# Nanobody mutations at the surface of a Sphingomonadales monooxygenase

The surface this nanobody covers is a patchwork of loops, helices and strands, where several glutamates lie among exposed backbone groups, arginines and small nonpolar side chains. It belongs to the target, an antibiotic biosynthesis monooxygenase from Sphingomonadales.

Target sequence: MLIIEGWLKLATGEFDKVVDAARTMVAETVKEEGCLTYAFSRDINDPDLIRIAERWETAEALAAHGQSAHMAAFNKAMGGVKREGAELWLYSGEAVRRIM

Starting nanobody: EVQVVESGGGLVQPGGSLRLSCAASGFSDPFSAYSVGWYRQAPGNQHERVAIIYAKGSTIYPDSVKGRFTISRDNAKNTGYLQMNSLKSEDTAVYYCATRHKASRDPLDRYWGQGTQVTVSS

The predicted pose of the binder on its target:
Amino acid sequence: MLIIEGWLKLATGEFDKVVDAARTMVAETVKEEGCLTYAFSRDINDPDLIRIAERWETAEALAAHGQSAHMAAFNKAMGGVKREGAELWLYSGEAVRRIM
Amino acid sequence: EVQVVESGGGLVQPGGSLRLSCAASGFSDPFSAYSVGWYRQAPGNQHERVAIIYAKGSTIYPDSVKGRFTISRDNAKNTGYLQMNSLKSEDTAVYYCATRHKASRDPLDRYWGQGTQVTVSS
């Protein structure tokens, strides 16, 4: 299983420019075979910080996601948004057990 | 009770062929709503995925088996298949079938068989 986690920091006031595109990105991505988790979350302490969590069954599923039409559309929408930083990490691992 | 049972393993010489079967039963939804995956484990190693066929029919293979292994399914018989050609000694492992409902997002929500031994030796 592949896991992606990290954050995207937007400049103040930029969130409203991207929120609808981000919702569409999530809605389309969760339909992809091999997508186990795909979430964008606004940080509770920083309204300009978006937390990112993804789980992919296979590397091939993640690669297909990167070539998707909804990825291209989201990247286009993000081109008009002023960003202050980003950090994403890719992990390989397996779930051990459900705690809750 | 959901059951997944592998068959078709055995001893084969290098360059030979085997066909594995994965018989599934007891699902609450049609078998066509499930992906079928084949995994293998050699002694001392973790599981390696060797093929997946998704509910919509798309297939995935790692480079180690691409062009040699073919996954297929017969939804009317609730059965998945793995055709293994041009077998190598490196393909020696216990082969497991696993199924996942297409709507499941839980990484542990798979039904596993008990495994079938494949041994490639001269």
């Amino acid at each position: 299983m592949l896991i992606i986690e990290g954050w995207l920091k937007l400049a103040t006031g930029e969130f409203d420019k991207v929120v609808d595109a981000a919702r569409t990105m999530v809605a389309e991505t969760v339909k992809e075979e091999g997508c186990l988790t795909y979430a964008f979350s606004r940080d509770i302490n920083d309204p300009d910080l978006i937390r990112i969590a993804e789980r992919w069954e296979t590397a091939e599923a993640l690669a297909a996601h990167g070539q998707s039409a909804h990825m291209a559309a989201f990247n286009k929408a993000m081109g008009g948004v002023k960003r202050e930083g980003a950090e994403l990490w890719l992990y390989s691992g397996e779930a051990v057990r459900r705690i809750m | 009770e959901v059951q997944v049972v592998e068959s078709g393993g055995g001893l084969v010489q290098p360059g030979g062929s085997l066909r594995l079967s994965c018989a599934a039963s007891g699902f609450s939804d049609p078998f066509s709503a499930y992906s079928v995956g084949w995994y293998r484990q050699a002694p001392g190693n973790q599981h390696e995925r060797v093929a997946i066929i998704y509910a919509k029919g798309s297939t995935i293979y790692p480079d180690s088996v691409k062009g040699r292994f073919t996954i297929s399914r017969d939804n009317a018989k609730n059965t998945g298949y793995l055709q293994m050609n041009s077998l190598k000694s490196e393909d020696t492992a216990v082969y497991y079938c696993a199924t996942r409902h297409k709507a499941s997002r839980d990484p542990l929500d798979r039904y596993w068989g008990q495994g079938t031994q494949v041994t490639v030796s001269s």

The structures here are computed, so every effect on binding is a prediction rather than a measurement. Residues are numbered sequentially along each chain, not by an antibody scheme, and the CDRs are the nanobody's variable loops. Each candidate is a mutation of the reference, meaning the best nanobody so far, and is compared with it.

## Tyr54Lys

Q: What happens when lysine replaces the binder's Tyr54, in CDR2?

A: The mutation is predicted to impair binding. Tyrosine rests against target Glu33 and hydrogen-bonds to target Glu57, while the lysine candidate has no reliable placement. A positive charge might seem suited to these glutamates, but it apparently cannot replace the ring and its hydroxyl.

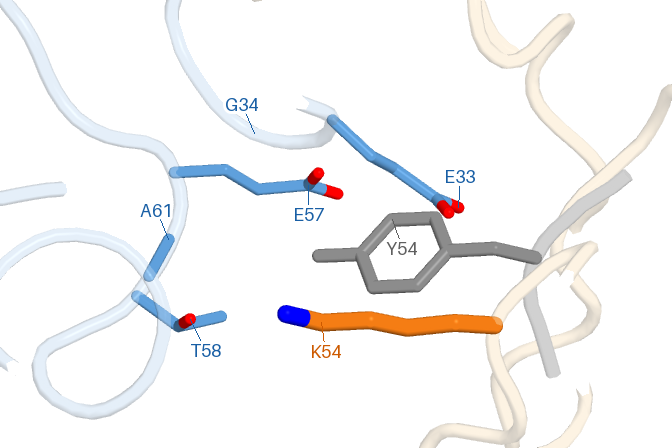
Tyr54Lys, with the old side chain in gray, the new one in orange, and target residues including Glu33 and Glu57 in blue. Here and below, any dashes link polar atoms that lie close in one sampled model; the text follows the consensus of the predictions, so the two can differ.

## Leu108Ile

Q: How does isoleucine fare in place of the binder's Leu108, in CDR3?

A: This candidate is expected to be a weaker binder. Leucine lies against target Ala95 and Arg97, on a strand. Isoleucine branches closer to the backbone and may fit there less easily, though its own contacts are uncertain.

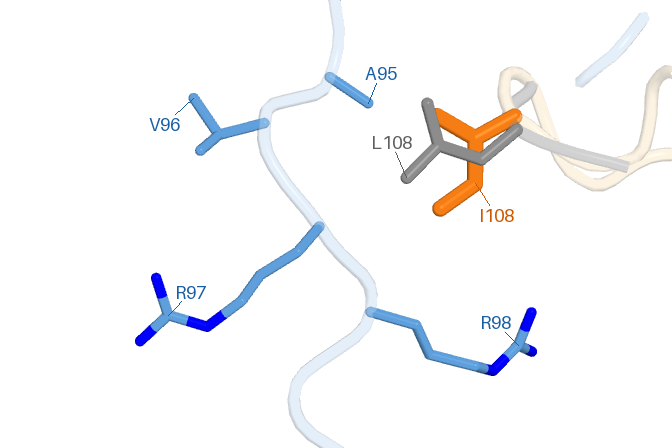
Leu108Ile beside target Ala95, Val96, Arg97 and Arg98.

## Tyr54Asn

Q: What does asparagine do in place of the binder's Tyr54?

A: It is predicted to impair binding severely. No dependable complex emerges. Asparagine can form hydrogen bonds, but it is probably too short to cover target Glu33 and reach target Glu57 as tyrosine does.

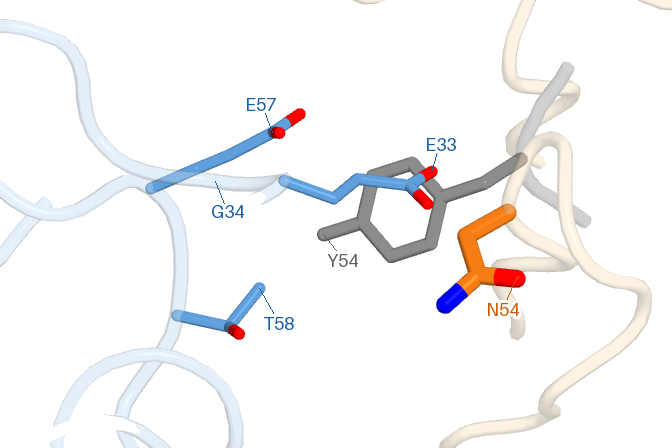
Tyr54Asn with target Glu33, Gly34, Glu57 and Thr58.

## Arg105Phe

Q: What follows when the binder's Arg105, in CDR3, becomes phenylalanine?

A: A much weaker binder is expected. Arginine hydrogen-bonds to the backbone of target Val30 and Cys35 and leans on target Leu36. The candidate's position is unresolved, plausibly because a phenyl ring cannot donate those hydrogen bonds.

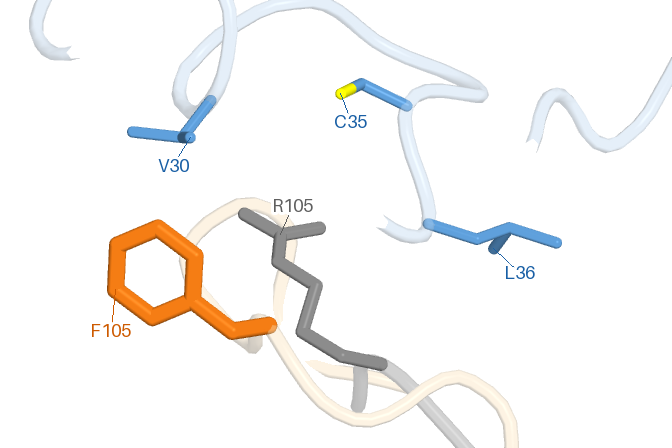
Arg105Phe near target Val30, Cys35 and Leu36.

## Arg110Gly

Q: What is the effect of changing the binder's Arg110, in CDR3, to glycine?

A: The change is predicted to impair binding. It removes the side chain that forms a salt bridge with target Glu57, and the nanobody cannot be placed with confidence. Both the lost contact and a more flexible loop could contribute.

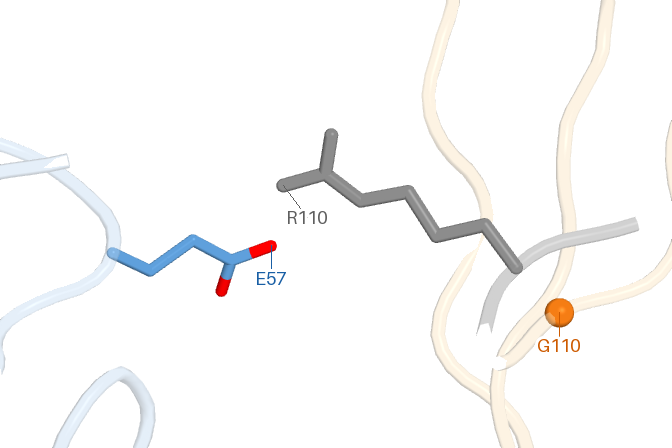
Arg110Gly and target Glu57.

## Lys56Ser

Q: How does serine compare with the binder's Lys56, in CDR2?

A: Predicted binding is about the same. Lysine sits against target Glu33, whereas serine hydrogen-bonds to it, so one interaction seems to offset the other. The reference keeps lysine.

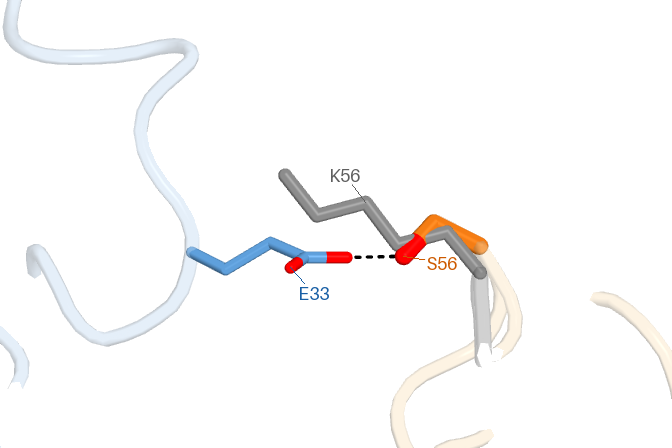
Lys56Ser beside target Glu33.

## Asp106Arg

Q: What comes of reversing a CDR3 charge with Asp106Arg?

A: The candidate is expected to be a weaker binder. In the reference, the aspartate forms a salt bridge with target Arg98. An arginine here could repel that partner, although the modelled complex is too uncertain to show it.

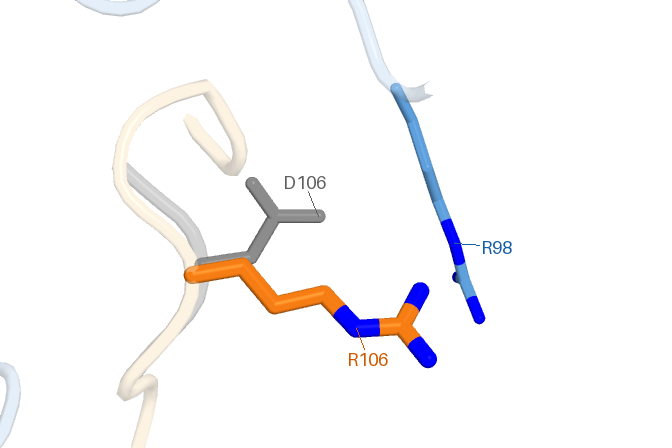
Asp106Arg and target Arg98.

## Arg105Lys

Q: What happens when lysine replaces the binder's Arg105?

A: This mutation is predicted to improve binding, and it enters the reference. Like arginine, lysine hydrogen-bonds to the backbone of target Val30 and Cys35 and touches target Leu36. Its compact charged tip may suit the backbone carbonyls better, but the unchanged contacts do not explain the gain.

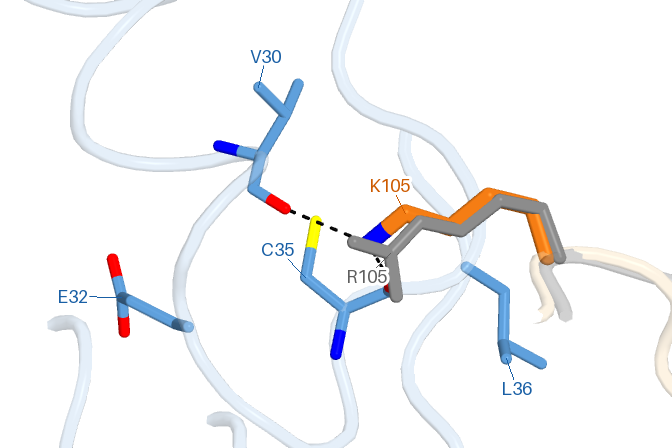
Arg105Lys with target Val30, Glu32, Cys35 and Leu36.

## Tyr54Asn alongside Lys105

Q: How does Tyr54Asn fare now that the reference carries Lys105?

A: Again, a much weaker binder is expected. Tyrosine's contacts with target Glu33 and Glu57 are given up, and no trustworthy arrangement takes their place. The lysine in CDR3 does not appear to compensate for this change in CDR2.

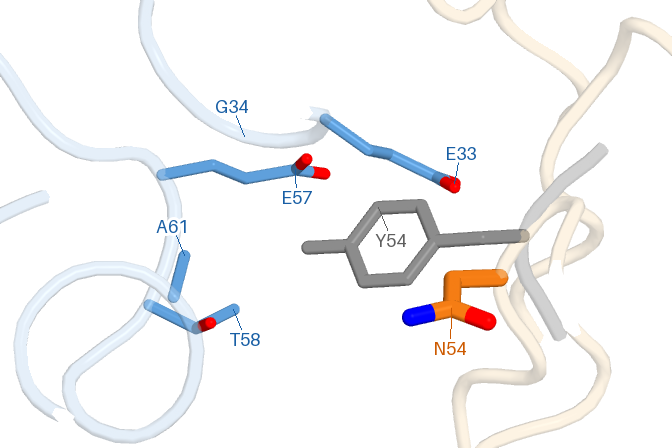
Tyr54Asn near target Glu33, Glu57, Thr58 and Ala61.

## Tyr54Asp

Q: What does aspartate do in place of the binder's Tyr54?

A: It is predicted to impair binding greatly. The candidate has no convincing bound position. Aspartate is short, like asparagine, and would also bring a negative charge toward target Glu33 and Glu57, the residues that tyrosine contacts.

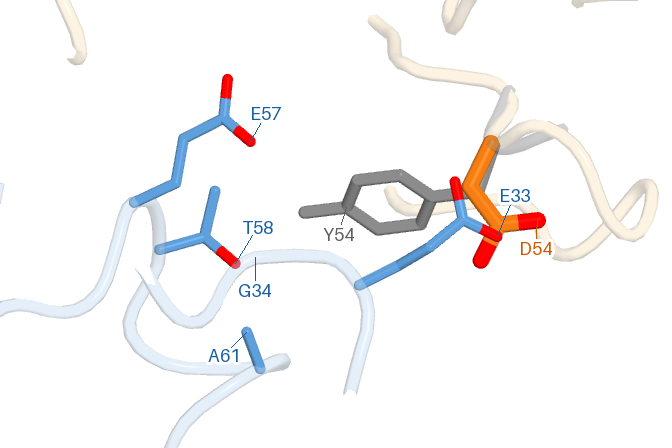
Tyr54Asp laid onto the earlier design's pose, with target residues including Glu33 and Glu57.

## Ile60Leu

Q: How does leucine compare with the binder's Ile60, in CDR2?

A: The leucine candidate is expected to be a weaker binder. Both side chains meet target Glu60, on a helix, but the binder's Tyr54 loses its hydrogen bond to target Glu57. The different branching may shift how CDR2 sits, disturbing a contact several residues away.

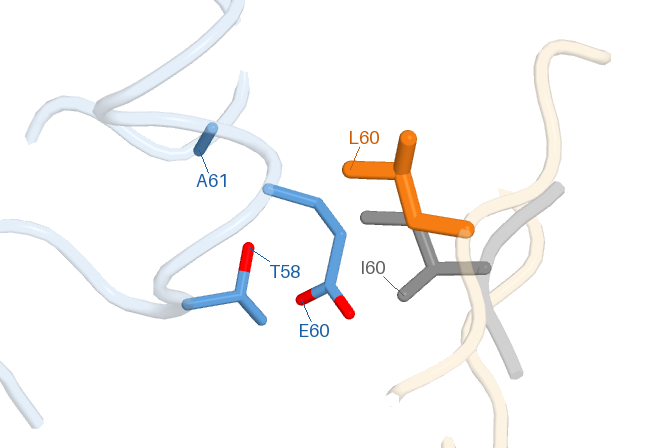
Ile60Leu beside target Thr58, Glu60 and Ala61.

## Leu108Trp

Q: What follows when the binder's Leu108 becomes tryptophan?

A: The mutation is predicted to impair binding. Tryptophan keeps leucine's contacts with target Ala95 and Arg97 and adds target Val96, but the binder's Pro107 loses touch with target Ala95. The large ring may gain its extra surface by displacing its neighbor.

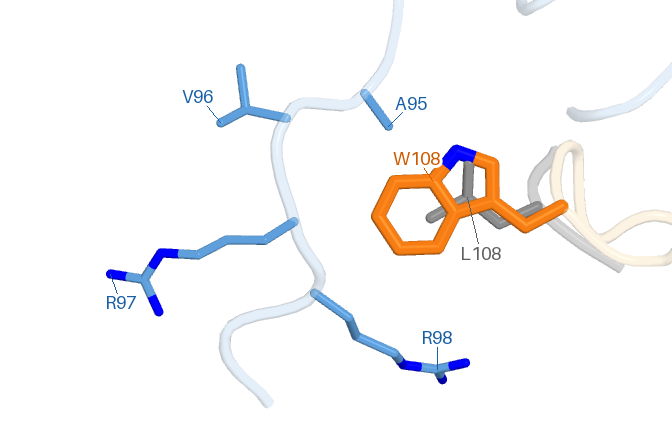
Leu108Trp with target Ala95, Val96, Arg97 and Arg98.

## Tyr54Leu

Q: What is the effect of leucine in place of the binder's Tyr54?

A: A weaker binder is expected. Leucine still lies against target Glu33 but cannot hydrogen-bond to target Glu57. Elsewhere in the binder, Arg100 gains packing against target Glu57, and framework residue Arg49 loses its contact with target Thr58. Leucine and lysine cost less here than asparagine and aspartate, which suggests that hydrocarbon bulk does part of tyrosine's job.

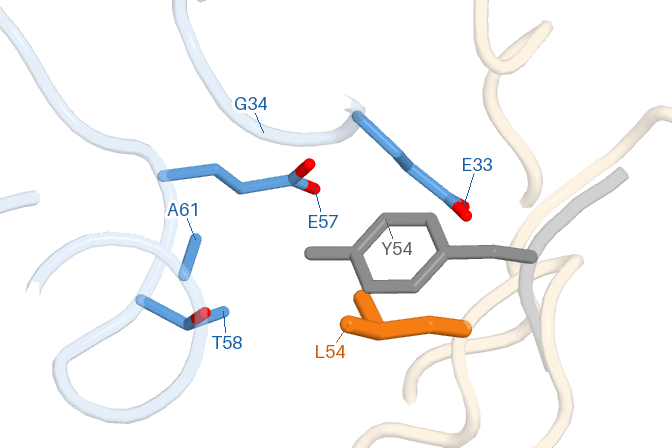
Tyr54Leu near target Glu33, Gly34, Glu57 and Thr58.

## Lys105Leu

Q: What happens when the binder's Lys105 becomes leucine?

A: The change is predicted to impair binding sharply. Leucine cannot make lysine's hydrogen bonds to the backbone of target Val30 and Cys35, and the way this candidate docks is unclear. As with phenylalanine, a nonpolar group that might suit target Leu36 seems insufficient.

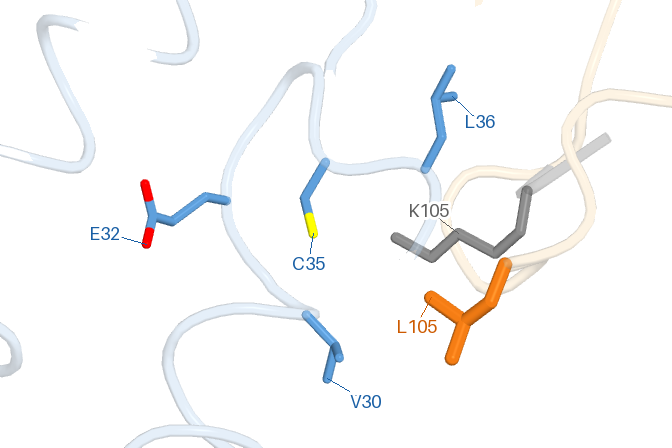
Lys105Leu with target Val30, Glu32, Cys35 and Leu36.

## Arg100Tyr

Q: How does tyrosine fare in place of the binder's Arg100, in CDR3?

A: This candidate is expected to be a weaker binder. Arginine forms a salt bridge with target Glu57, which neutral tyrosine cannot reproduce. That loss is a possible cause, but there is no reliable structure to show what the ring does instead.

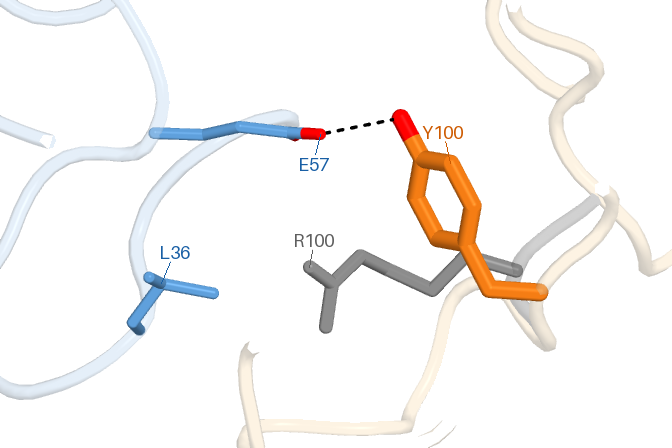
Arg100Tyr beside target Leu36 and Glu57.

## Ser58Met

Q: What comes of changing the binder's Ser58, in CDR2, to methionine?

A: The mutation is predicted to improve binding greatly, and it joins Lys105 in the reference. Serine has no consistent contact with the target, whereas methionine reaches target Glu60. The binder's Tyr54 also gains packing against target Glu57, while its Arg49 loses contact with target Thr58. A glutamate has a hydrocarbon stretch below its charged tip, and the long, flexible methionine may help by covering that surface.

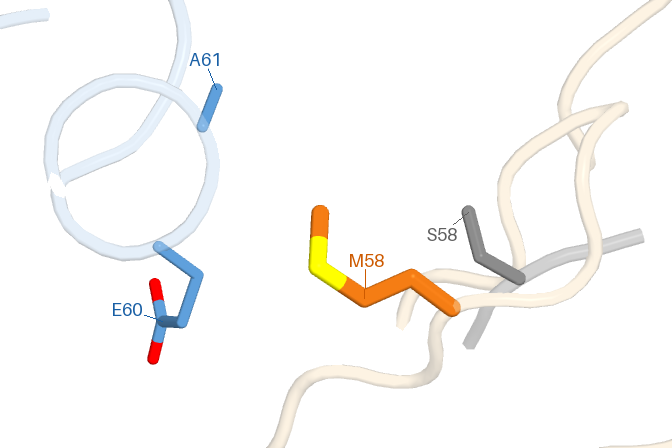
Ser58Met near target Glu60 and Ala61.

## Arg110Tyr

Q: What does tyrosine do in place of the binder's Arg110?

A: The candidate is expected to be a stronger binder and becomes the reference. A hydrogen bond to target Glu57 replaces arginine's salt bridge, and the binder's Arg100 also loses its salt bridge to that glutamate. These contacts alone do not explain the gain. One possibility is that a rigid, neutral donor is easier to bury here than a charged one, while glycine offers no side-chain donor at all.

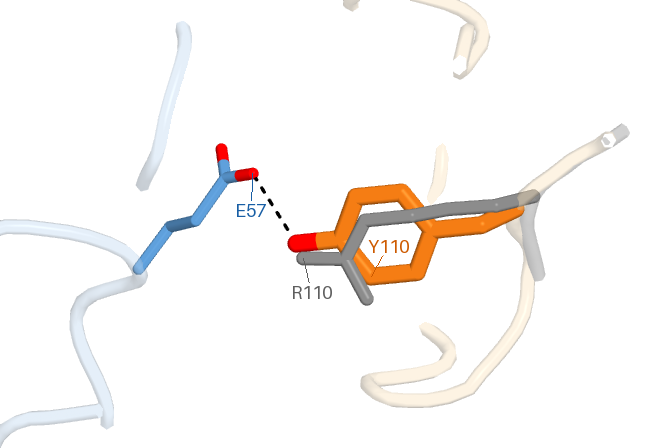
Arg110Tyr and target Glu57.

## The design with Ser58Met, Arg105Lys and Arg110Tyr

The highest-ranked candidate carries these three mutations and is expected to be a much stronger binder than the starting nanobody.

Final nanobody: EVQVVESGGGLVQPGGSLRLSCAASGFSDPFSAYSVGWYRQAPGNQHERVAIIYAKGMTIYPDSVKGRFTISRDNAKNTGYLQMNSLKSEDTAVYYCATRHKASKDPLDYYWGQGTQVTVSS

Its interface is modelled with confidence. In CDR2, Tyr54 nestles against target Glu33, Gly34, Glu57 and Ala61 and hydrogen-bonds to target Glu57 and Thr58. The binder's Ala55 and Lys56 make backbone hydrogen bonds to target Glu33. Its Met58 and Ile60 both cover target Glu60, with Ile60 also meeting target Thr58.

In CDR3, Lys102 rests on target Glu33, and Lys105 keeps its contacts with target Val30, Cys35 and Leu36. The binder's Pro107 touches target Arg55 and Ala95, its Leu108 also lies on target Ala95, and its Tyr110 hydrogen-bonds to target Glu57.

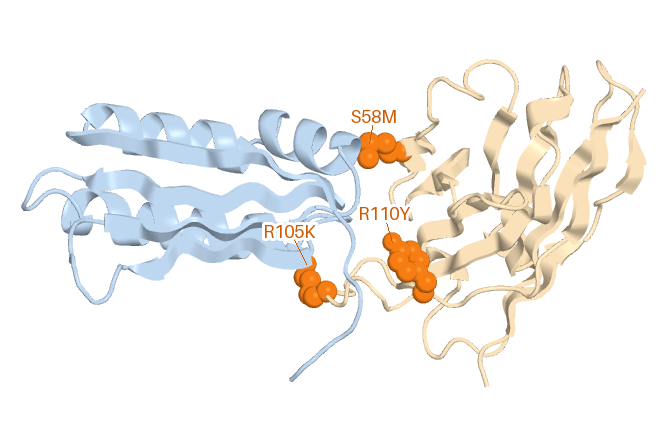
The whole final complex, with the target in pale blue, the binder in pale orange, and the side chains that differ from the start as orange spheres.

## What this target wants from a binder

The predictions point to binder positions 54 and 105 as the main anchors. At 54 they favor tyrosine, which combines broad packing with a hydrogen bond to target Glu57. Every replacement tried ranks lower, especially the short, polar ones. At 105 they favor a positively charged donor for the backbone of target Val30 and Cys35, with lysine ahead of arginine and nonpolar residues far behind.

Around these anchors, the predictions favor methionine at binder position 58 and isoleucine at 60, both against target Glu60. At binder position 108, leucine ranks above isoleucine and the bulkier tryptophan. At 110, a side chain that bonds to target Glu57 is preferred, tyrosine more than arginine, while binder position 56 accepts either lysine or serine.

The predictions also favor keeping the binder's Arg100 over tyrosine and its Asp106 over arginine, although both comparisons come from earlier references and neither salt bridge appears in the final interface. Overall, they argue against choosing residues by charge alone: this glutamate-rich surface appears to reward close packing and well-placed hydrogen bonds.